# Shaping a nanobody against an ArsR/SmtB family regulator

The target, a metalloregulator ArsR/SmtB family transcription factor from Janibacter: MHTHRAELQLEALGDANRRTVVELLASGGPQPVGVLAAQLPIKRPGVSQHLRVLKRAGLVTDLAEGTRRIYALDHDGIADLRAYLDRVWPPQGSAAPHKRAAREEAPGCC

The starting binder, a nanobody (VHH): DVQLQESGGGLVQAGGSLRLSCAASGSTISTLAPGWWRQAPGKEREFVARILTSGRILLADSVKGRFTISIDSAENTLALQMNRLKPEDTAVYYCFAYQGREYWGQGTQVTVSS

The site spans two helical stretches of the target, one carrying Thr20, Glu23, Leu24, Ser27 and Gly28, the other Val35 and Gln39, with Gln31 in the loop between them. The nanobody meets it through its CDR2 and CDR3 loops and part of its framework. Numbering is sequential along each chain and follows no antibody scheme. Every structure and binding outcome described here is computed, not measured.

## CDR3 beside the target's Gly28

The binder's Gln99 only grazes the target's Ser27 and Gly28. What does mutating Gln99 to Thr do?

The mutation is predicted to destabilize the complex. The variant has no reliable placement on the target, so its contacts are unknown, and glutamine's faint contact does little to explain the loss.

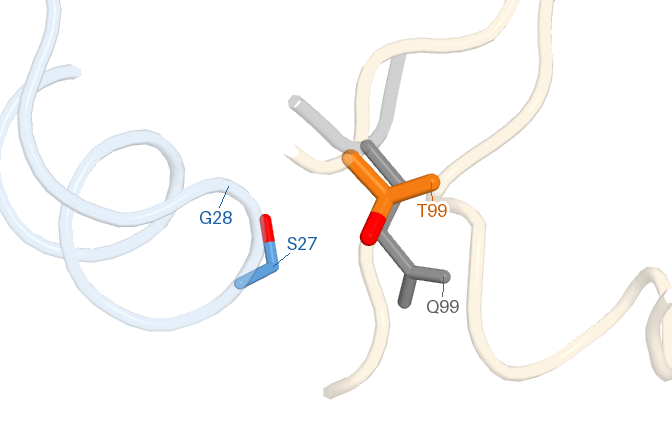
Gln99 to Thr, with the old side chain in gray, the new one in orange and the target's Ser27 and Gly28 in blue. Each close-up shows one of several predicted models, with close polar atoms joined by dashes; some don't hold up in repeat predictions, and the text doesn't count them.

Next door, Gly100 forms a backbone-to-backbone hydrogen bond with the target's Gly28. How does Gly100 to Pro fare?

Destabilization is predicted, with no dependable binding geometry. Proline lacks a backbone NH and cannot adopt many of glycine's conformations, so it probably disrupts the pairing of the two backbones.

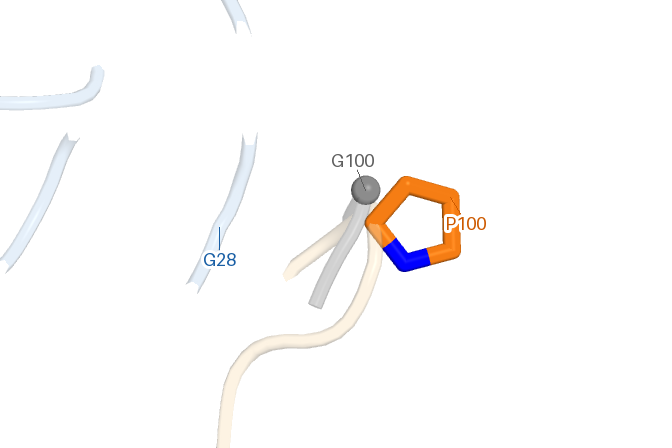
Gly100 to Pro beside the target's Gly28, overlaid on the earlier pose.

## CDR2 and the surrounding loops

The binder's Arg56 hydrogen-bonds to the target's Thr20 and lies against Glu23 in a salt bridge, close to the like-charged Arg19. The binder's Tyr98 rests on the target's Gly28, Gln31, Val35 and Gln39. What follows from Arg56 to Val together with Tyr98 to Met?

The pair is predicted to destabilize the complex, and the binder's position becomes uncertain. Losing either the salt bridge or the aromatic ring could be responsible.

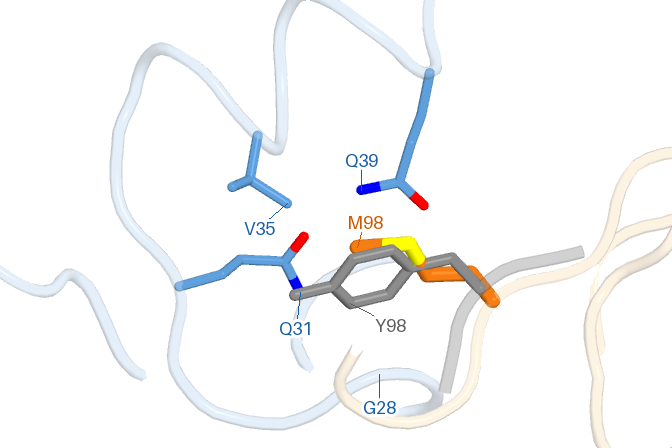
Tyr98 to Met among the target's Gly28, Gln31, Val35 and Gln39, overlaid on the earlier pose.

Ser54 of the binder hydrogen-bonds to the target's Glu23. What is the effect of Ser54 to Lys?

The complex is predicted to be destabilized, and no clear arrangement emerges. Although lysine complements glutamate's charge, it may be too long for a spot where a small hydroxyl already reaches its partner.

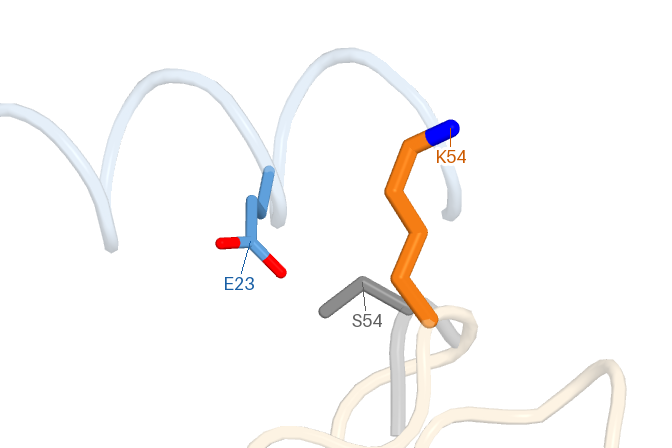
Ser54 to Lys near the target's Glu23, overlaid on the earlier pose.

The binder's Thr53 leans on the target's Ser27. What happens with Thr53 to Pro?

Predicted stability is essentially unchanged, so the starting sequence remains the best design so far. Pro53 sits against the target's Glu23 instead, and the binder's Ser54 gains a backbone hydrogen bond to that glutamate. Gains and losses appear to cancel.

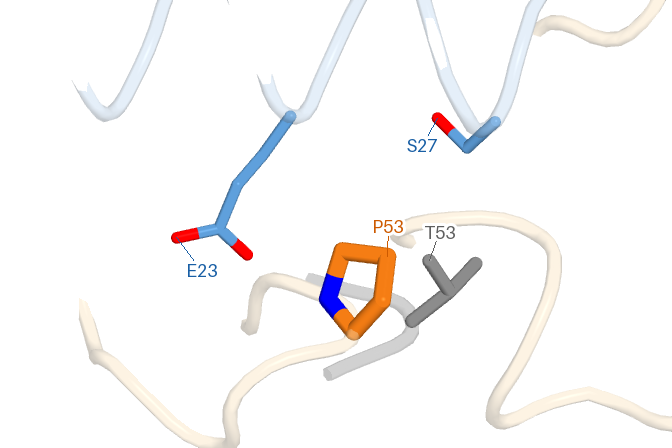
Thr53 to Pro with the target's Glu23 and Ser27.

Arg50 of the binder lies along the target's Gln39, hydrogen-bonding to its backbone and side chain. How does Arg50 to Met compare?

This variant is predicted to destabilize the complex and cannot be placed with confidence. Methionine keeps a long side chain but cannot donate hydrogen bonds, which is the likely cost.

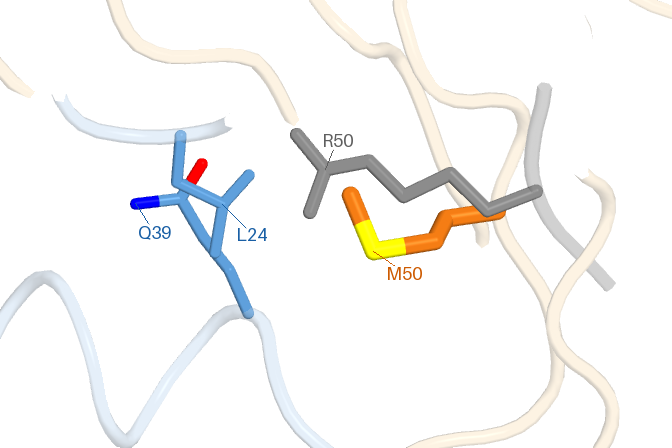
Arg50 to Met with the target's Leu24 and Gln39.

In CDR1, Leu32 has no consistent contact with the target. What comes of Leu32 to Tyr?

The prediction is a destabilized complex with no settled pose. The contacts offer no explanation, though a bulkier ring might disturb the binder's own loops.

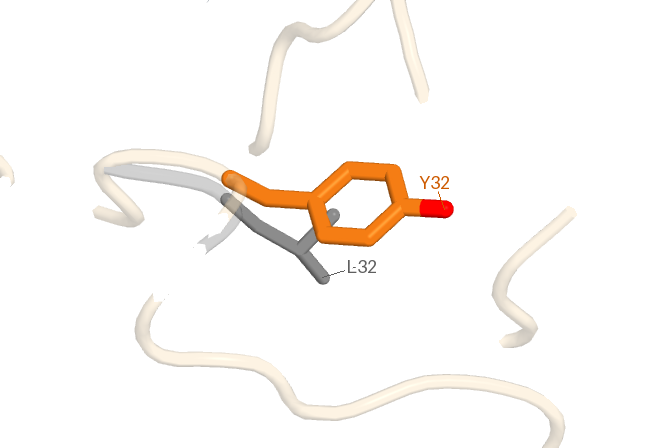
Leu32 to Tyr overlaid on the earlier pose, with no target residue near enough to draw.

The binder still has Thr53 against the target's Ser27, while Glu102 in CDR3 makes no lasting target contact. What does combining Thr53 to Pro with Glu102 to Ala do?

Together they are predicted to stabilize the complex, and both enter the best design so far. Pro53 touches the target's Glu23 and Ser27, the backbone of the binder's Ser54 bonds to Glu23, and the binder's Gln99 hydrogen-bonds to the Ser27 backbone. Since proline alone was neutral, Ala102 seems to make the difference, at least alongside it. Alanine has no steady target contact either, so it may act by letting CDR3 settle differently.

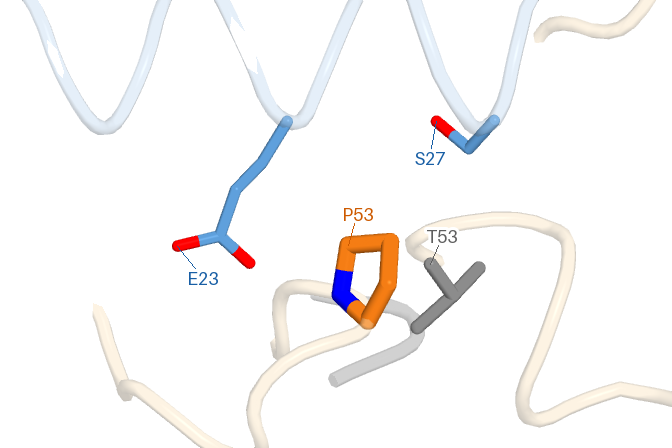
Thr53 to Pro in the double variant, with the target's Glu23 and Ser27.

Ala33 in CDR1 just brushes the target's Leu24 and Ser27. How does Ala33 to Leu turn out?

Relative to the new best design so far, it is predicted to destabilize the complex. Leu33 finds no steady partner, and the binder's Gln99 loses its bond to the target's Ser27. The added bulk may nudge CDR3 out of position.

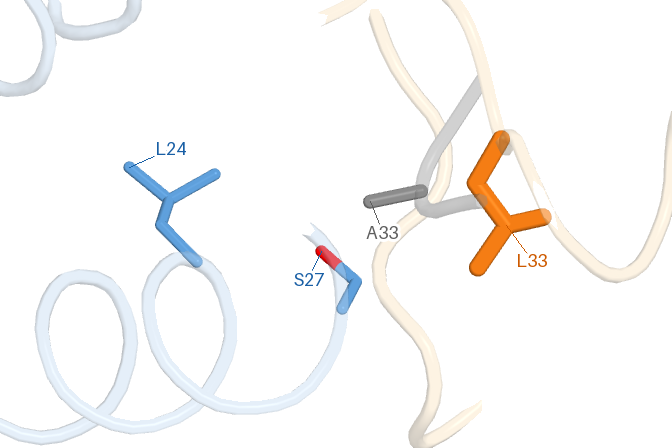
Ala33 to Leu with the target's Leu24 and Ser27.

## The patch around the target's Gln31 and Val35

The binder's Tyr98 covers the target's Gly28, Gln31, Val35 and Gln39. What does Tyr98 to Thr bring?

It is predicted to destabilize the complex severely, leaving no trustworthy pose. A short, branched side chain probably cannot span the surface that the flat ring covers.

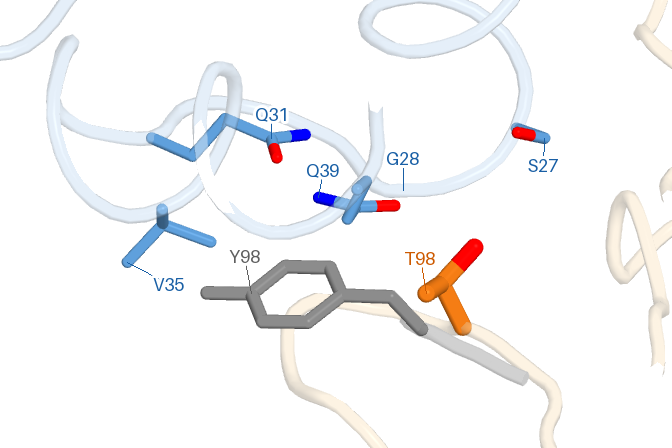
Tyr98 to Thr with the target's Ser27, Gly28, Gln31, Val35 and Gln39, overlaid on the earlier pose.

Tyr98 remains on that patch, and the binder's Ser54 holds the target's Glu23 through both backbone and side chain. What about Ser54 to Thr with Tyr98 to Phe?

Strong destabilization is predicted, and the binding geometry is unresolved. Threonine's extra methyl may crowd the glutamate, or tyrosine's hydroxyl may matter, although it shows no hydrogen bond to the target. This variant cannot separate the two effects.

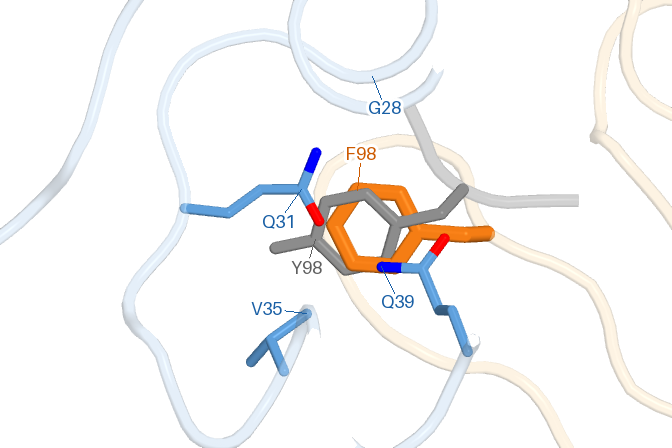
Tyr98 to Phe with the target's Gly28, Gln31, Val35 and Gln39.

## Along the target helix from Thr20 to Ser27

In the best design so far, Leu52 nestles against the target's Thr20 and Glu23. How does the complex respond to Leu52 to Met?

Methionine is predicted to destabilize it. Met52 touches the target's Glu23 and Leu24 but no longer Thr20, suggesting that compact, branched leucine fits this helix face better than a flexible chain.

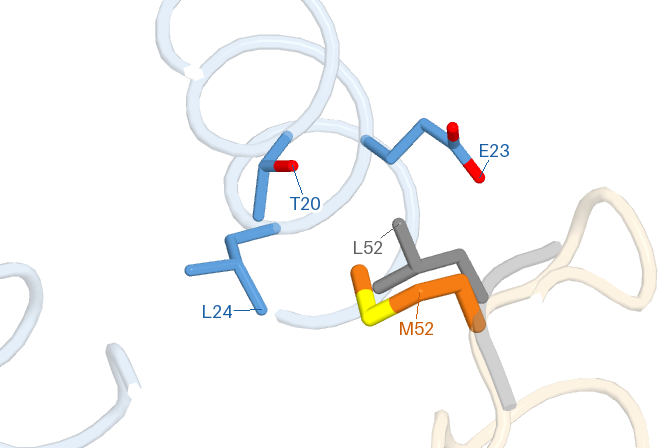
Leu52 to Met with the target's Thr20, Glu23 and Leu24.

Starting from the same contacts with the target's Thr20 and Glu23, what does Leu52 to Lys do?

A large destabilization is predicted, without a credible placement for the binder. Lysine shares methionine's lack of branching and adds a charge, which may be costly to bury even near a glutamate.

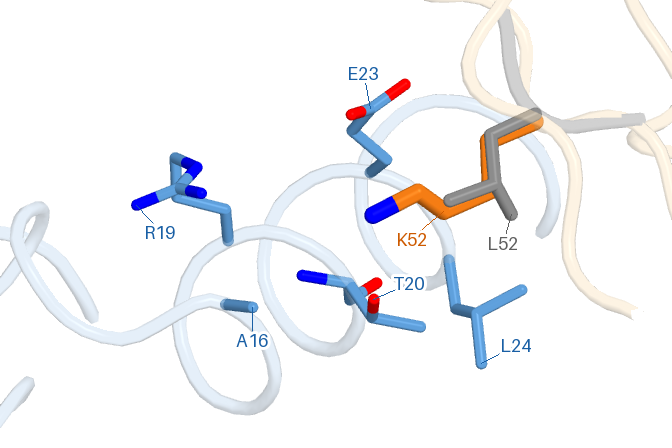
Leu52 to Lys with the target's Ala16, Arg19, Thr20, Glu23 and Leu24, overlaid on the earlier pose.

The binder's Leu58 makes only glancing contact with the target's Thr20. What results from Leu58 to Gln?

The mutation is predicted to stabilize the complex and is carried forward. Gln58 hydrogen-bonds to Thr20, whose hydroxyl plausibly suits an amide better than a hydrocarbon. Meanwhile the binder's Arg50 gives up its packing and side-chain bond with the target's Gln39, keeping the bond to that residue's backbone.

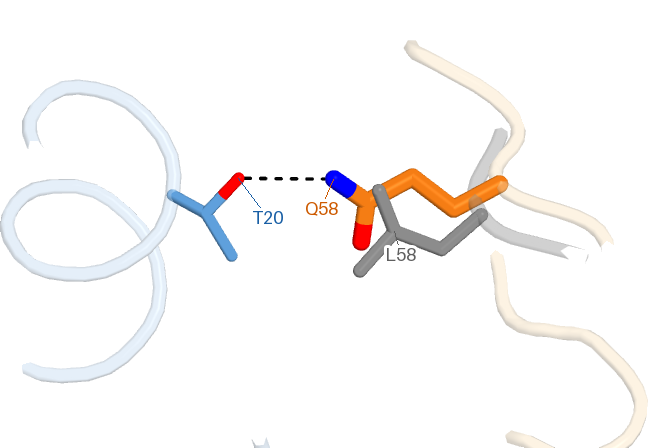
Leu58 to Gln with the target's Thr20.

Gln99 of the binder now hydrogen-bonds to the backbone of the target's Ser27. How does Gln99 to Asn fare?

Asparagine is predicted to destabilize the complex greatly, and its contacts cannot be assigned reliably. It offers the same amide on a chain one carbon shorter, so it probably lacks the reach.

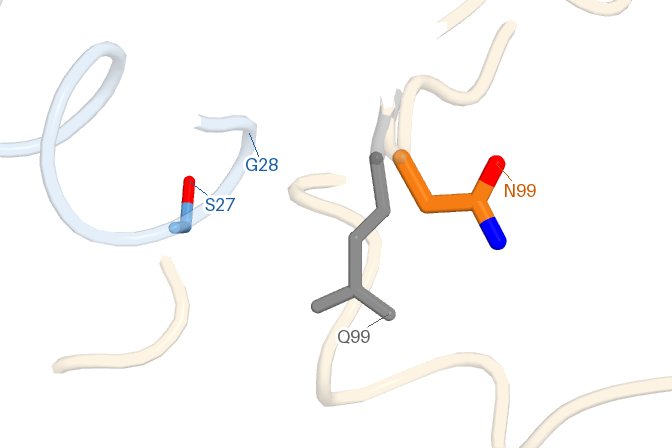
Gln99 to Asn with the target's Ser27 and Gly28.

The binder's Pro53 lies against the target's Glu23 and Ser27. What is the effect of Pro53 to Val?

Valine is predicted to stabilize the complex, making this variant the best design so far. Val53 keeps the packing and adds a backbone hydrogen bond to Glu23, presumably through the NH that proline lacks. The original threonine also had an NH but made no such bond, so valine's nonpolar shape or the intervening mutations may help position it.

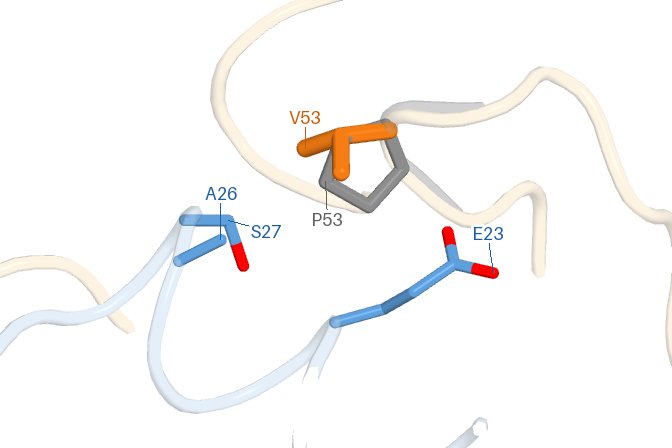
Pro53 to Val with the target's Glu23, Ala26 and Ser27.

With Val53 in place, the binder's Gln99 still bonds to the target's Ser27 backbone. What happens with Gln99 to Asp?

The complex is predicted to be sharply destabilized, with no convincing pose. Aspartate is short, like the threonine and asparagine tried here, and its carboxylate cannot donate a hydrogen bond to a backbone carbonyl. Both features probably count against it.

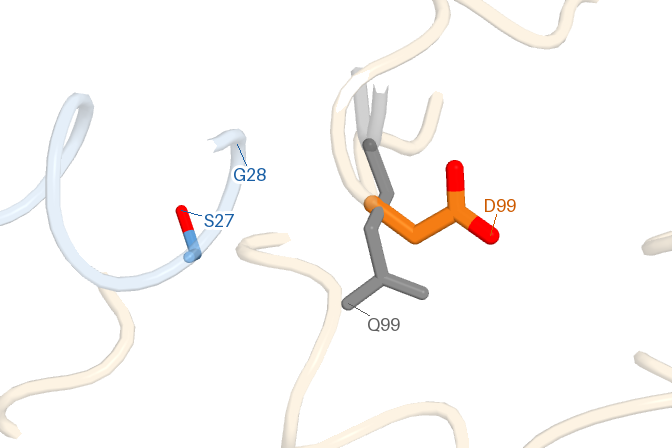
Gln99 to Asp with the target's Ser27 and Gly28, overlaid on the earlier pose.

## The whole interface

The best design overall carries Thr53 to Val, Leu58 to Gln and Glu102 to Ala. Together these are predicted to stabilize the complex greatly relative to the start, with moderate confidence in the modelled interface.

Its sequence: DVQLQESGGGLVQAGGSLRLSCAASGSTISTLAPGWWRQAPGKEREFVARILVSGRIQLADSVKGRFTISIDSAENTLALQMNRLKPEDTAVYYCFAYQGRAYWGQGTQVTVSS

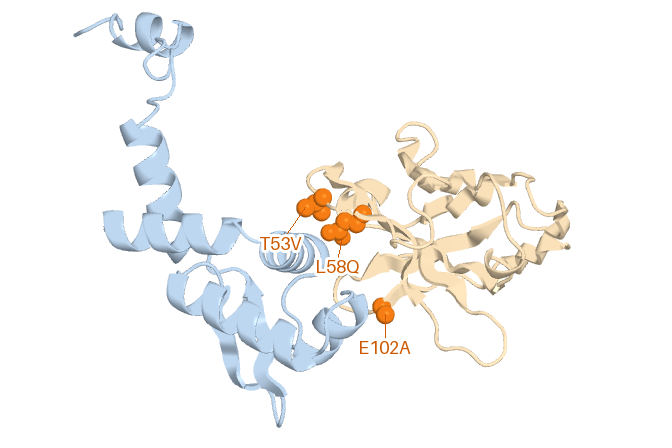
The final complex, with the target in pale blue, the binder in pale orange and the side chains that differ from the start as orange spheres.

The predictions favor a CDR2 that surrounds the target's Glu23, with backbone hydrogen bonds from Val53 and Ser54, a small hydroxyl at 54 and a salt bridge from Arg56. Beside these, branched, nonpolar Leu52 fits against the helix, while Arg56 and the amide of Gln58 hydrogen-bond to the target's Thr20.

In CDR3, they favor tyrosine at 98 over the target's Gly28, Gln31 and Val35, glutamine at 99 to reach the target's Ser27 backbone, and glycine at 100 to pair with Gly28. Alanine at 102 appears to help indirectly. The target's Gln39 is held by a hydrogen bond from the binder's Arg50 and by its Trp37 and Phe96 rings, which were never varied.

The predictions argue against shorter side chains at binder positions 98 and 99, lysine at 52 or 54, methionine at 50 or 52, proline at 100 and extra bulk at 32 or 33. On this surface, shape and hydrogen-bonding reach appear to count for more than added positive charge near the target's Glu23.